The target was a PadR N-terminal domain-containing transcription regulator from Halobacteriales: MLFDDEAFQFRESLVKQNLDEILLLLVAHRSADTHGKGLMTDLVTVFDTHLSPGTVYPRLHDLESDGYLDVQELVRTKEYQVAHTDALVERITAAMEQHLALGLFFRAALDDLD

The starting binder was a 123-residue nanobody: EVQLVESGGGLVQPGGSLRLSCAASGFPILLLSLSWVRQAPGKGLEWIGTINPVGITYYNPSLKSLVTISRDNSKNTLYLQMNSLRAEDTATYYCAAAGAFRVSPDVGSLYYWGQGTTVTVSS

Predicted starting complex, target first:
Amino acid sequence: MLFDDEAFQFRESLVKQNLDEILLLLVAHRSADTHGKGLMTDLVTVFDTHLSPGTVYPRLHDLESDGYLDVQELVRTKEYQVAHTDALVERITAAMEQHLALGLFFRAALDDLD
Amino acid sequence: EVQLVESGGGLVQPGGSLRLSCAASGFPILLLSLSWVRQAPGKGLEWIGTINPVGITYYNPSLKSLVTISRDNSKNTLYLQMNSLRAEDTATYYCAAAGAFRVSPDVGSLYYWGQGTTVTVSS
Repeated sequence: MLFDDEAFQFRESLVKQNLDEILLLLVAHRSADTHGKGLMTDLVTVFDTHLSPGTVYPRLHDLESDGYLDVQELVRTKEYQVAHTDALVERITAAMEQHLALGLFFRAALDDLD
Repeated sequence: EVQLVESGGGLVQPGGSLRLSCAASGFPILLLSLSWVRQAPGKGLEWIGTINPVGITYYNPSLKSLVTISRDNSKNTLYLQMNSLRAEDTATYYCAAAGAFRVSPDVGSLYYWGQGTTVTVSS
């Protein structure tokens, strides 16, 4: 049974492999204080995942450079916001489809194992 | 930071129904697993159930027929519907939050807690 009453935890490696999409969603759902430190706190809150600035900030930089995020410079930090909602939705949909397809492939394989 | 505020408690007659609300602020509830927990006077905490980000609900088997958990993401609000209430359902009811897809009857793993709302079932 999926997600039963046993404790579930995301693996850090899975969070890292999907960090771009996760960060985009976290930025999209924040109304304020969308700086890197706040996003790292969100990763702990949602995924119980403690990632370093050296892991998180390069992804934020690349997402800005690729046109997914806009950056607002403040005195000692940067705040992020989603640049194009349609592009965000398209990217998250593609990631969702990849993970669902792989999960369903595993589900079918489990039915076939002795 | 997640803040949770319960409401809707009060006095209700046996056999009655009540819907509790938990208003969340500081973080979207759609990204969290949200739980209802209760504590009867002089007793320990009892897990009622949990709803995950995709809307799948898990219930304490002893309470499953009496309660329904739902949420409204547009209002950032969690709900607990209780039916056929009895005197033993008198308790303080808490909403609590944990990371996405965490489901645990062990309430010690819940990160954020509301202050609770009191339900008294009495004639």

The site combined helical target residues, including H29, D42, T45 and V46, with loop residues near the target's N terminus and at D48. The nanobody's CDR1 lay against the helical part, CDR2 met the N-terminal stretch, and CDR3 spanned both. Residues are numbered sequentially along each chain, not by an antibody scheme. All structures and binding outcomes here were predicted, and none was measured.

In the first trial, L30→I/L31→T/V103→L was predicted to harm binding. Binder L31 had rested against target H29, while L30 only grazed that histidine and V103 brushed target F3 and E6. The variant could not be placed reliably on the target. A smaller, more polar residue at 31 may have covered the histidine less well, but the three substitutions were not separated.

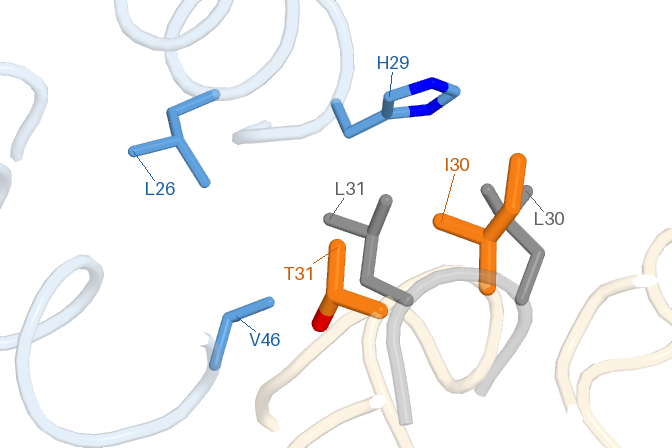
L30→I/L31→T laid onto the earlier pose, with old side chains gray, new ones orange, and target L26, H29 and V46 blue. Dashes in these pictures mark polar contacts in a single prediction; the text counts only contacts that most of the models share.

Introducing R102→N/Y111→L into the starting binder lowered its predicted affinity. Both CDR3 residues had engaged target D48, the arginine through a salt bridge and the tyrosine through a hydrogen bond. Removing the charge and the hydroxyl together plausibly left that carboxylate poorly partnered, although the new complex was too uncertain to show it.

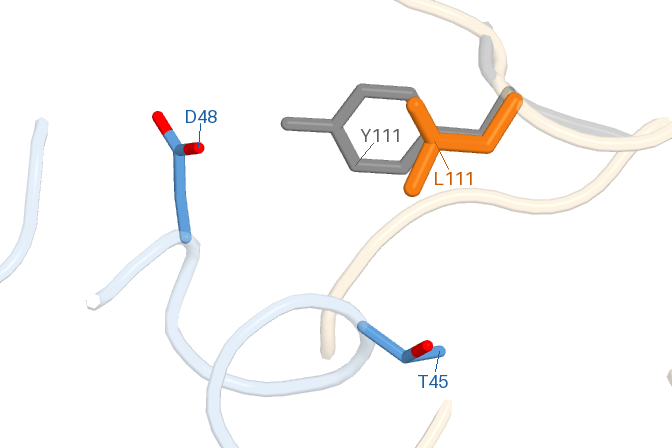
Y111→L beside target T45 and D48.

L31→Q alone greatly weakened modelled binding. The leucine had leaned on target H29, and with glutamine no dependable arrangement emerged. Glutamine has ample reach but ends in an amide that is costly to bury, so this CDR1 position probably needed a nonpolar surface.

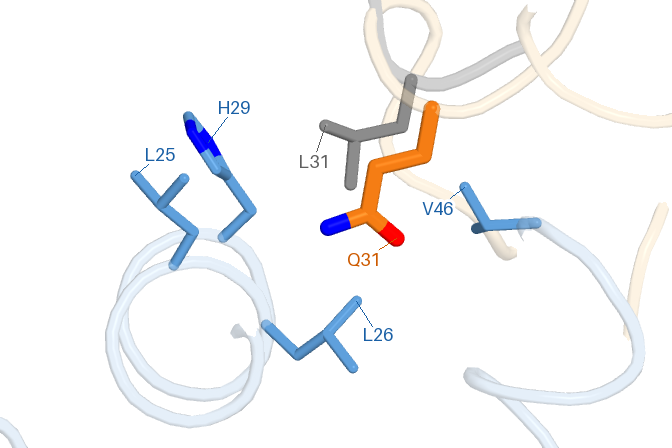
L31→Q laid onto the earlier pose, near target L25, L26, H29 and V46.

The R102→V/Y111→K variant showed improved predicted binding and became the running best. Both original bonds to target D48 disappeared: binder V102 merely skimmed target F8, and K111 found no lasting partner. Meanwhile, binder L32 settled against target T45 and V46. That packing may have compensated, though neither substitution could be credited alone. Losing the bonds to D48 was evidently not enough to explain the second trial.

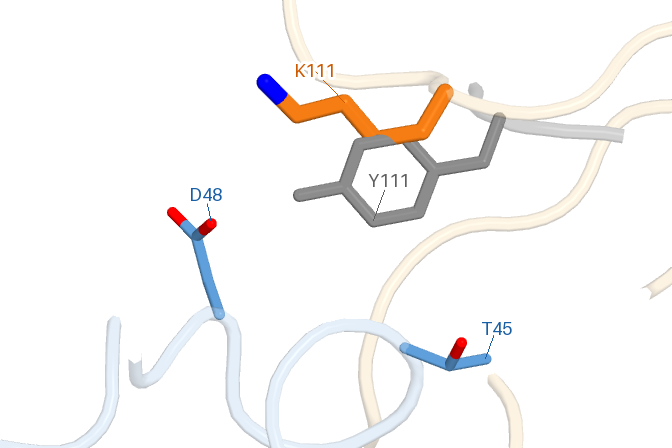
Y111→K beside target T45 and D48.

On this new background, F27→W/P28→S/L30→I was computed to be detrimental. Binder F27 had covered target D42, T45 and V46. The tryptophan left T45, reached target L26 and R30, and hydrogen-bonded to D42. Binder S28 formed a backbone hydrogen bond with target H29, which I30 contacted just as the leucine had. Elsewhere, binder G99 gained a backbone bond to target T45, but L32 lost its packing and Y58 no longer lay against target F3. The new CDR1 contacts may have come at the expense of the wider fit.

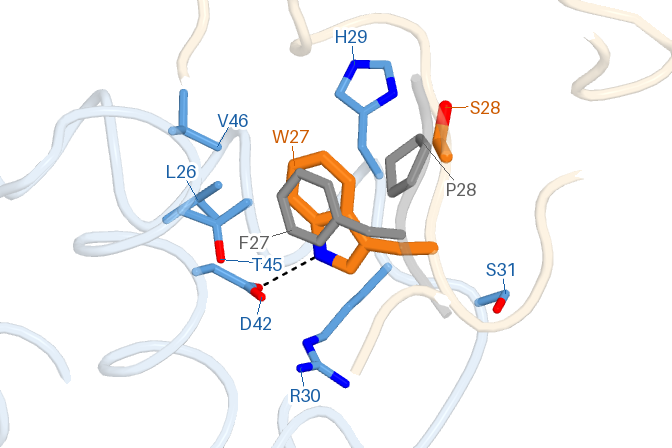
F27→W/P28→S among target L26, H29, R30, D42, T45 and V46.

Introducing L32→N/F101→I/Y112→F sharply lowered the expected affinity. Binder L32 had contacted target T45 and V46, F101 had nestled among target F3, F8 and F10, and Y112 had both touched and hydrogen-bonded to target T45. The variant had no trustworthy placement. It made a hydrophobic residue polar, removed an aromatic ring and deleted a bonding hydroxyl, any of which could have contributed.

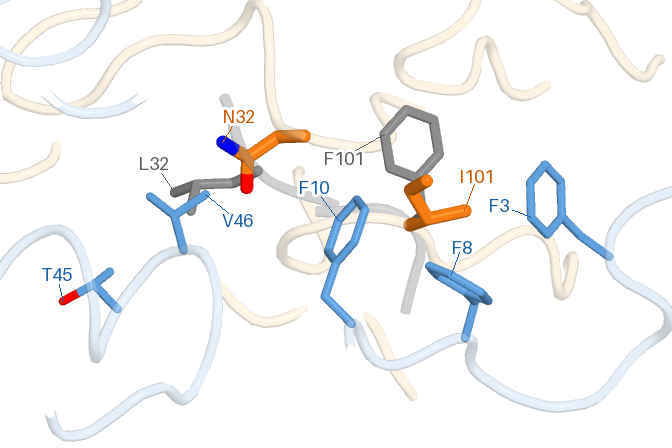
F101→I and L32→N with target F3, F8, F10, T45 and V46.

F101→G by itself weakened predicted binding. Glycine left no side chain to offer target F3, F8 and F10, and the binder's position became uncertain. The likely cost was the burial of a ring among those phenylalanines, perhaps compounded by a more flexible CDR3.

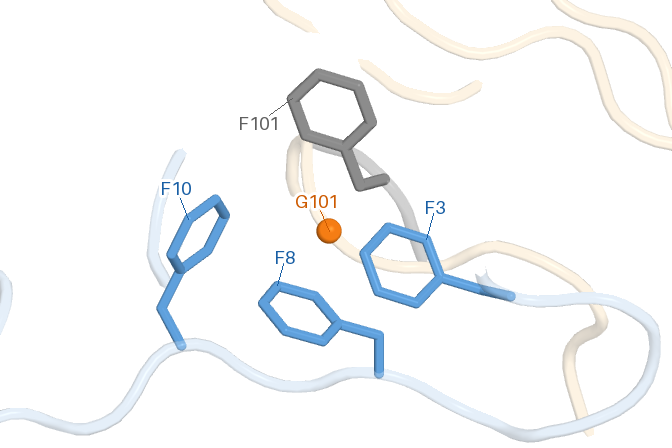
F101→G facing target F3, F8 and F10.

The L31→F variant showed stronger modelled binding and was carried forward. Where leucine had contacted only target H29, phenylalanine also reached target L25, L26 and V46, although binder L32 lost its packing. The larger ring appeared to fill a hydrophobic patch that leucine had left uncovered, which would also account for glutamine's poor showing there.

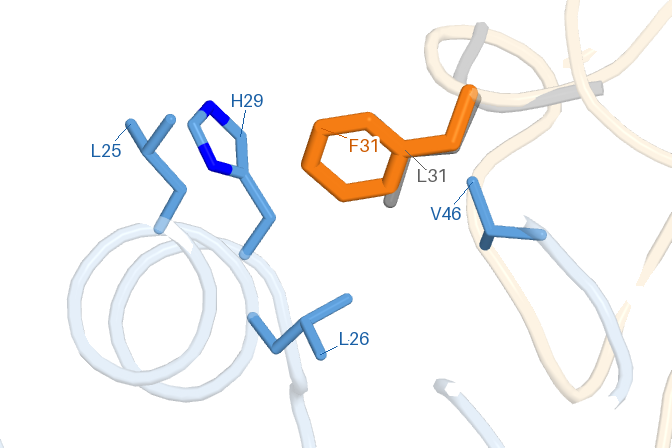
L31→F with target L25, L26, H29 and V46.

For predicted binding, F27→L/V102→R/P105→S was beneficial, and all three substitutions entered the running best. Binder L27 kept contact with target D42 and T45 but not V46. The restored R102 lightly brushed target E6, A7 and F8, much as valine had brushed F8. Binder S105 hydrogen-bonded to target E6, where proline had made no persistent contact. Binder L30 left target H29, and K111 lost a hydrogen bond it had by then formed with the backbone of target V44. These mixed changes did not identify the source of the gain.

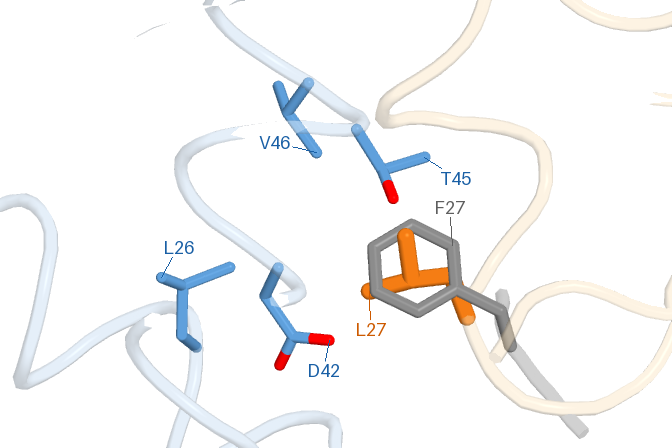
F27→L near target L26, D42, T45 and V46.

Introducing L27→F/F101→G/K111→Y reduced the computed affinity. Binder F27 regained target V46, and L30 took over from P28 against target H29. Binder K111, which in the running best formed a salt bridge with target D48, gave way to a tyrosine that hydrogen-bonded to it. G101 lost target F3 and scarcely met F8 and F10. The missing ring was the leading suspect, since that substitution had already been harmful alone.

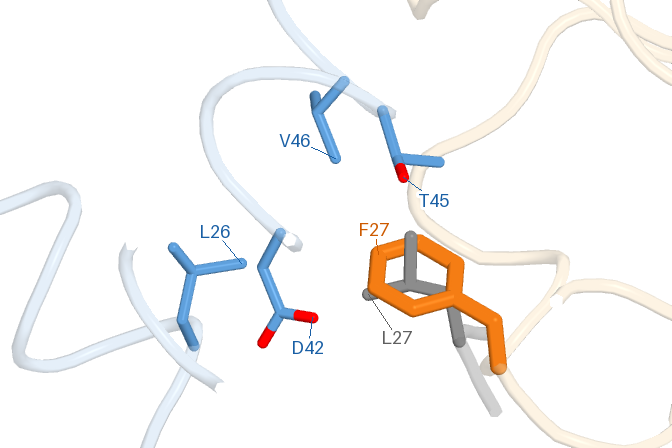
L27→F near target L26, D42, T45 and V46.

G99→P improved predicted binding and was kept. The CDR3 glycine had only skirted target T45 and V46, whereas proline sat against target F47 and D48. Binder L32 returned to target T45 and V46, and R102 gained a hydrogen bond to target Q9, while K111 lost its salt bridge. Proline adds nonpolar surface and restricts the backbone, so it may have both filled space and held the loop in a suitable shape.

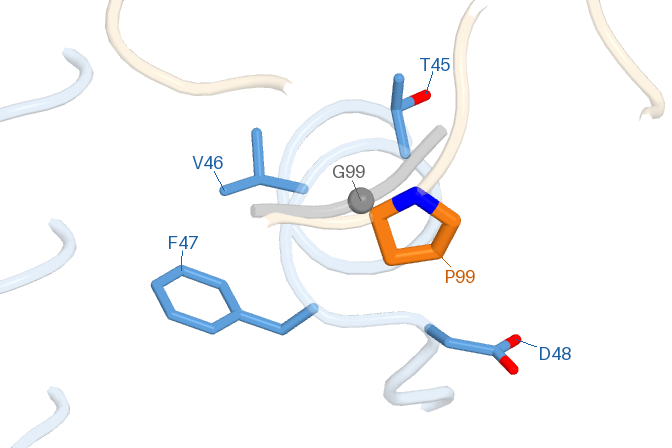
G99→P alongside target T45, V46, F47 and D48.

The L27→H variant showed reduced binding in the prediction. Binder L27 had by now been touching target D42, T45 and V46, and histidine retained only T45. Binder L30 recovered target H29 and K111 its salt bridge with target D48, without making up the difference. The polar imidazole was probably a poorer match than leucine for the methyl groups of target T45 and V46.

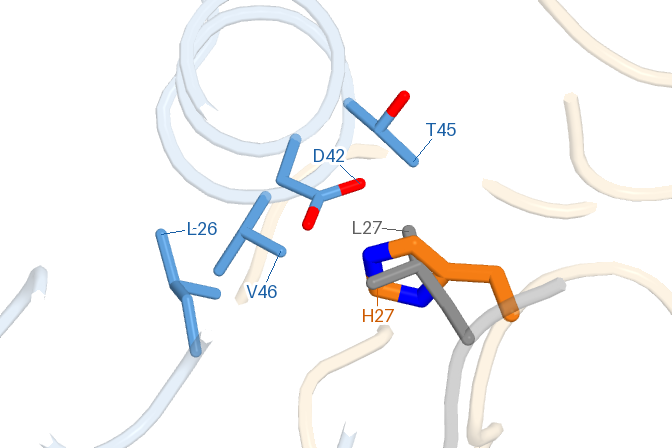
L27→H near target L26, D42, T45 and V46.

F101→G/V103→T was predicted to be severely harmful. Glycine again kept only a faint touch on target F8 and F10, while binder position 103 exchanged its packing against target D4 for glancing contacts from D5 to F8. Binder L32 lost target T45 and V46, and Y58 lost target D4, although K111 regained its salt bridge. The hold on the N-terminal stretch seemed to loosen broadly, but the threonine's share was not isolated.

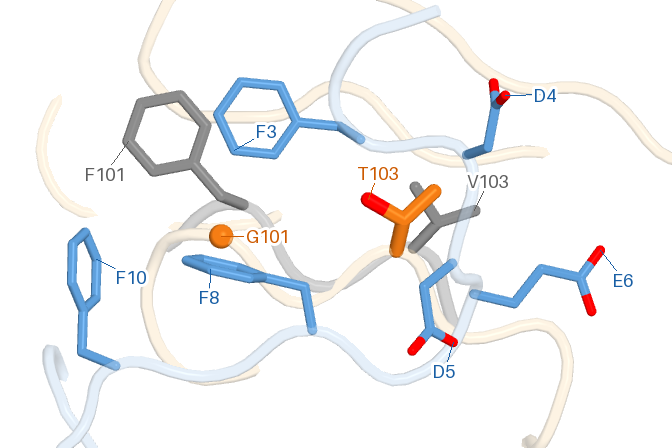
V103→T and F101→G with target F3, D4, D5, E6, F8 and F10.

Introducing A100→L lowered the modelled affinity. Binder A100 had made a backbone-to-backbone hydrogen bond with target V46. Leucine preserved it and added side-chain contacts with target F10, V46 and F47, but binder L32 came away from target T45 and V46. Extra bulk where the two backbones met may have disturbed the neighbouring fit.

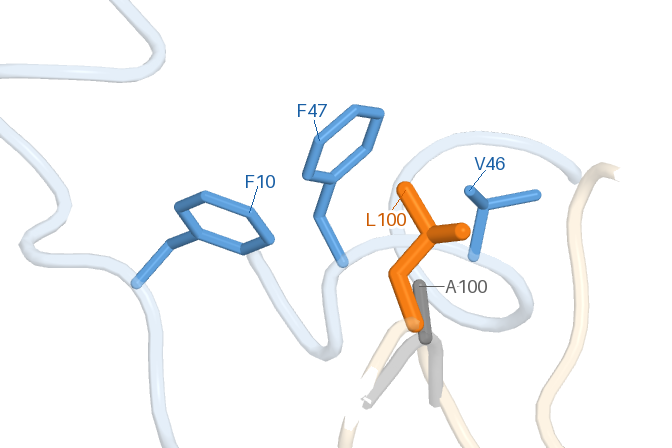
A100→L among target F10, V46 and F47.

Y58→F had essentially no effect on predicted binding, so the running best kept its tyrosine. This CDR2 residue had hydrogen-bonded to the backbone of target L2 and F3 and rested against F3 and D4. Phenylalanine retained only the D4 contact. The hydroxyl's bonds apparently brought little net benefit, perhaps because water could satisfy the same groups.

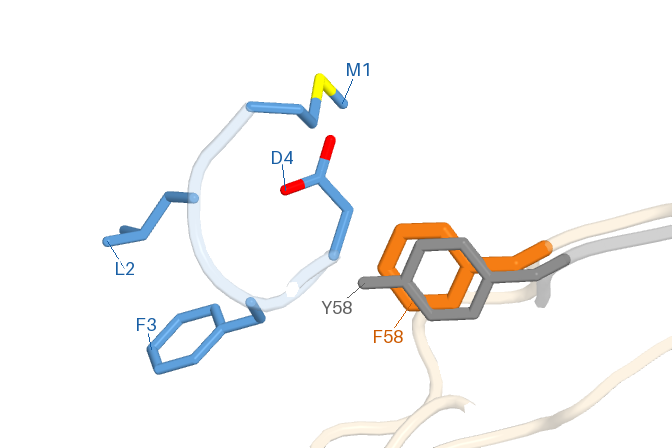
Y58→F beside target M1, L2, F3 and D4.

The A100→W variant showed weaker computed binding. Tryptophan kept alanine's backbone bond to target V46 and spread across target F3, F10, V46 and F47. Binder F101 gained target F47 and V103 gained target F3, yet L32 lost its packing and Y58 its bond to the F3 backbone. As with leucine, a larger residue made additional contacts but seemed to seat the binder less well.

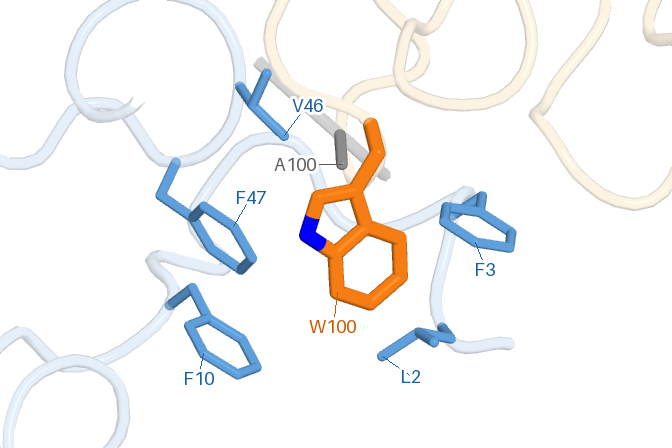
A100→W among target L2, F3, F10, V46 and F47.

For predicted binding, S105→N was inconsequential, and serine stayed. Binder S105 had hydrogen-bonded to target E6, which asparagine hardly reached. That bond therefore seemed dispensable, and an unlikely sole explanation for the gain when serine first came in.

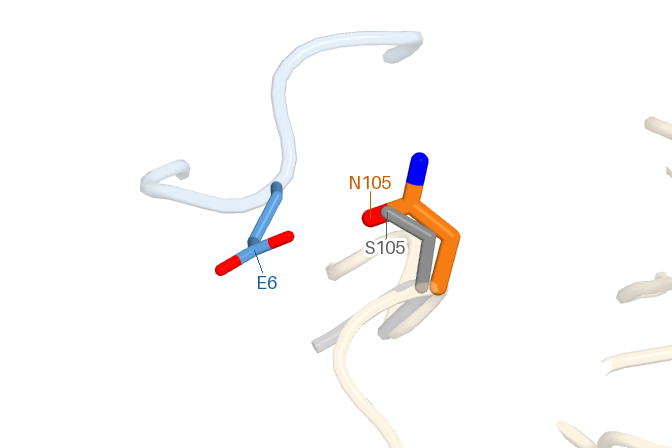
S105→N beside target E6.

The best design overall was the one reached with G99→P: EVQLVESGGGLVQPGGSLRLSCAASGLPILFLSLSWVRQAPGKGLEWIGTINPVGITYYNPSLKSLVTISRDNSKNTLYLQMNSLRAEDTATYYCAAAPAFRVSSDVGSLKYWGQGTTVTVSS

It differed from the start by F27→L/L31→F/G99→P/P105→S/Y111→K, position 102 having returned to arginine. It was predicted to bind far better than the starting nanobody, with a confidently modelled interface.

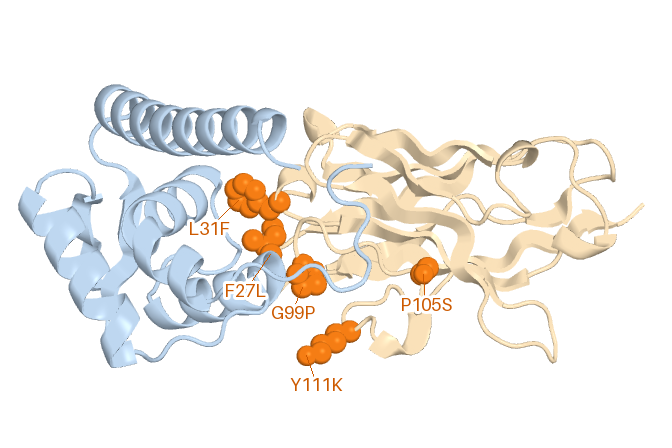
The whole final complex, with the target pale blue, the binder pale orange, and side chains that differ from the start as orange spheres.

Taken together, the predictions favored a binder with well-fitted hydrophobic side chains in CDR1 and CDR3. The clearest preferences were phenylalanine at 31 against target L25, L26, H29 and V46, phenylalanine at 101 among target F3, F8 and F10, and proline at 99 against target F47 and D48. They also favored leucine over histidine at 27, and a small alanine at 100, where the backbone bonded to target V46. Binder L32 and Y112 completed the contacts around target T45, and R102 finally engaged target F8, Q9 and D48, though none of these three was varied alone. The side-chain hydrogen bonds from binder positions 58 and 105 mattered little. What the predictions disfavored was a polar residue at 27 or 31, loss of the ring at 101, and bulk at 100, even when that bulk touched more of the target.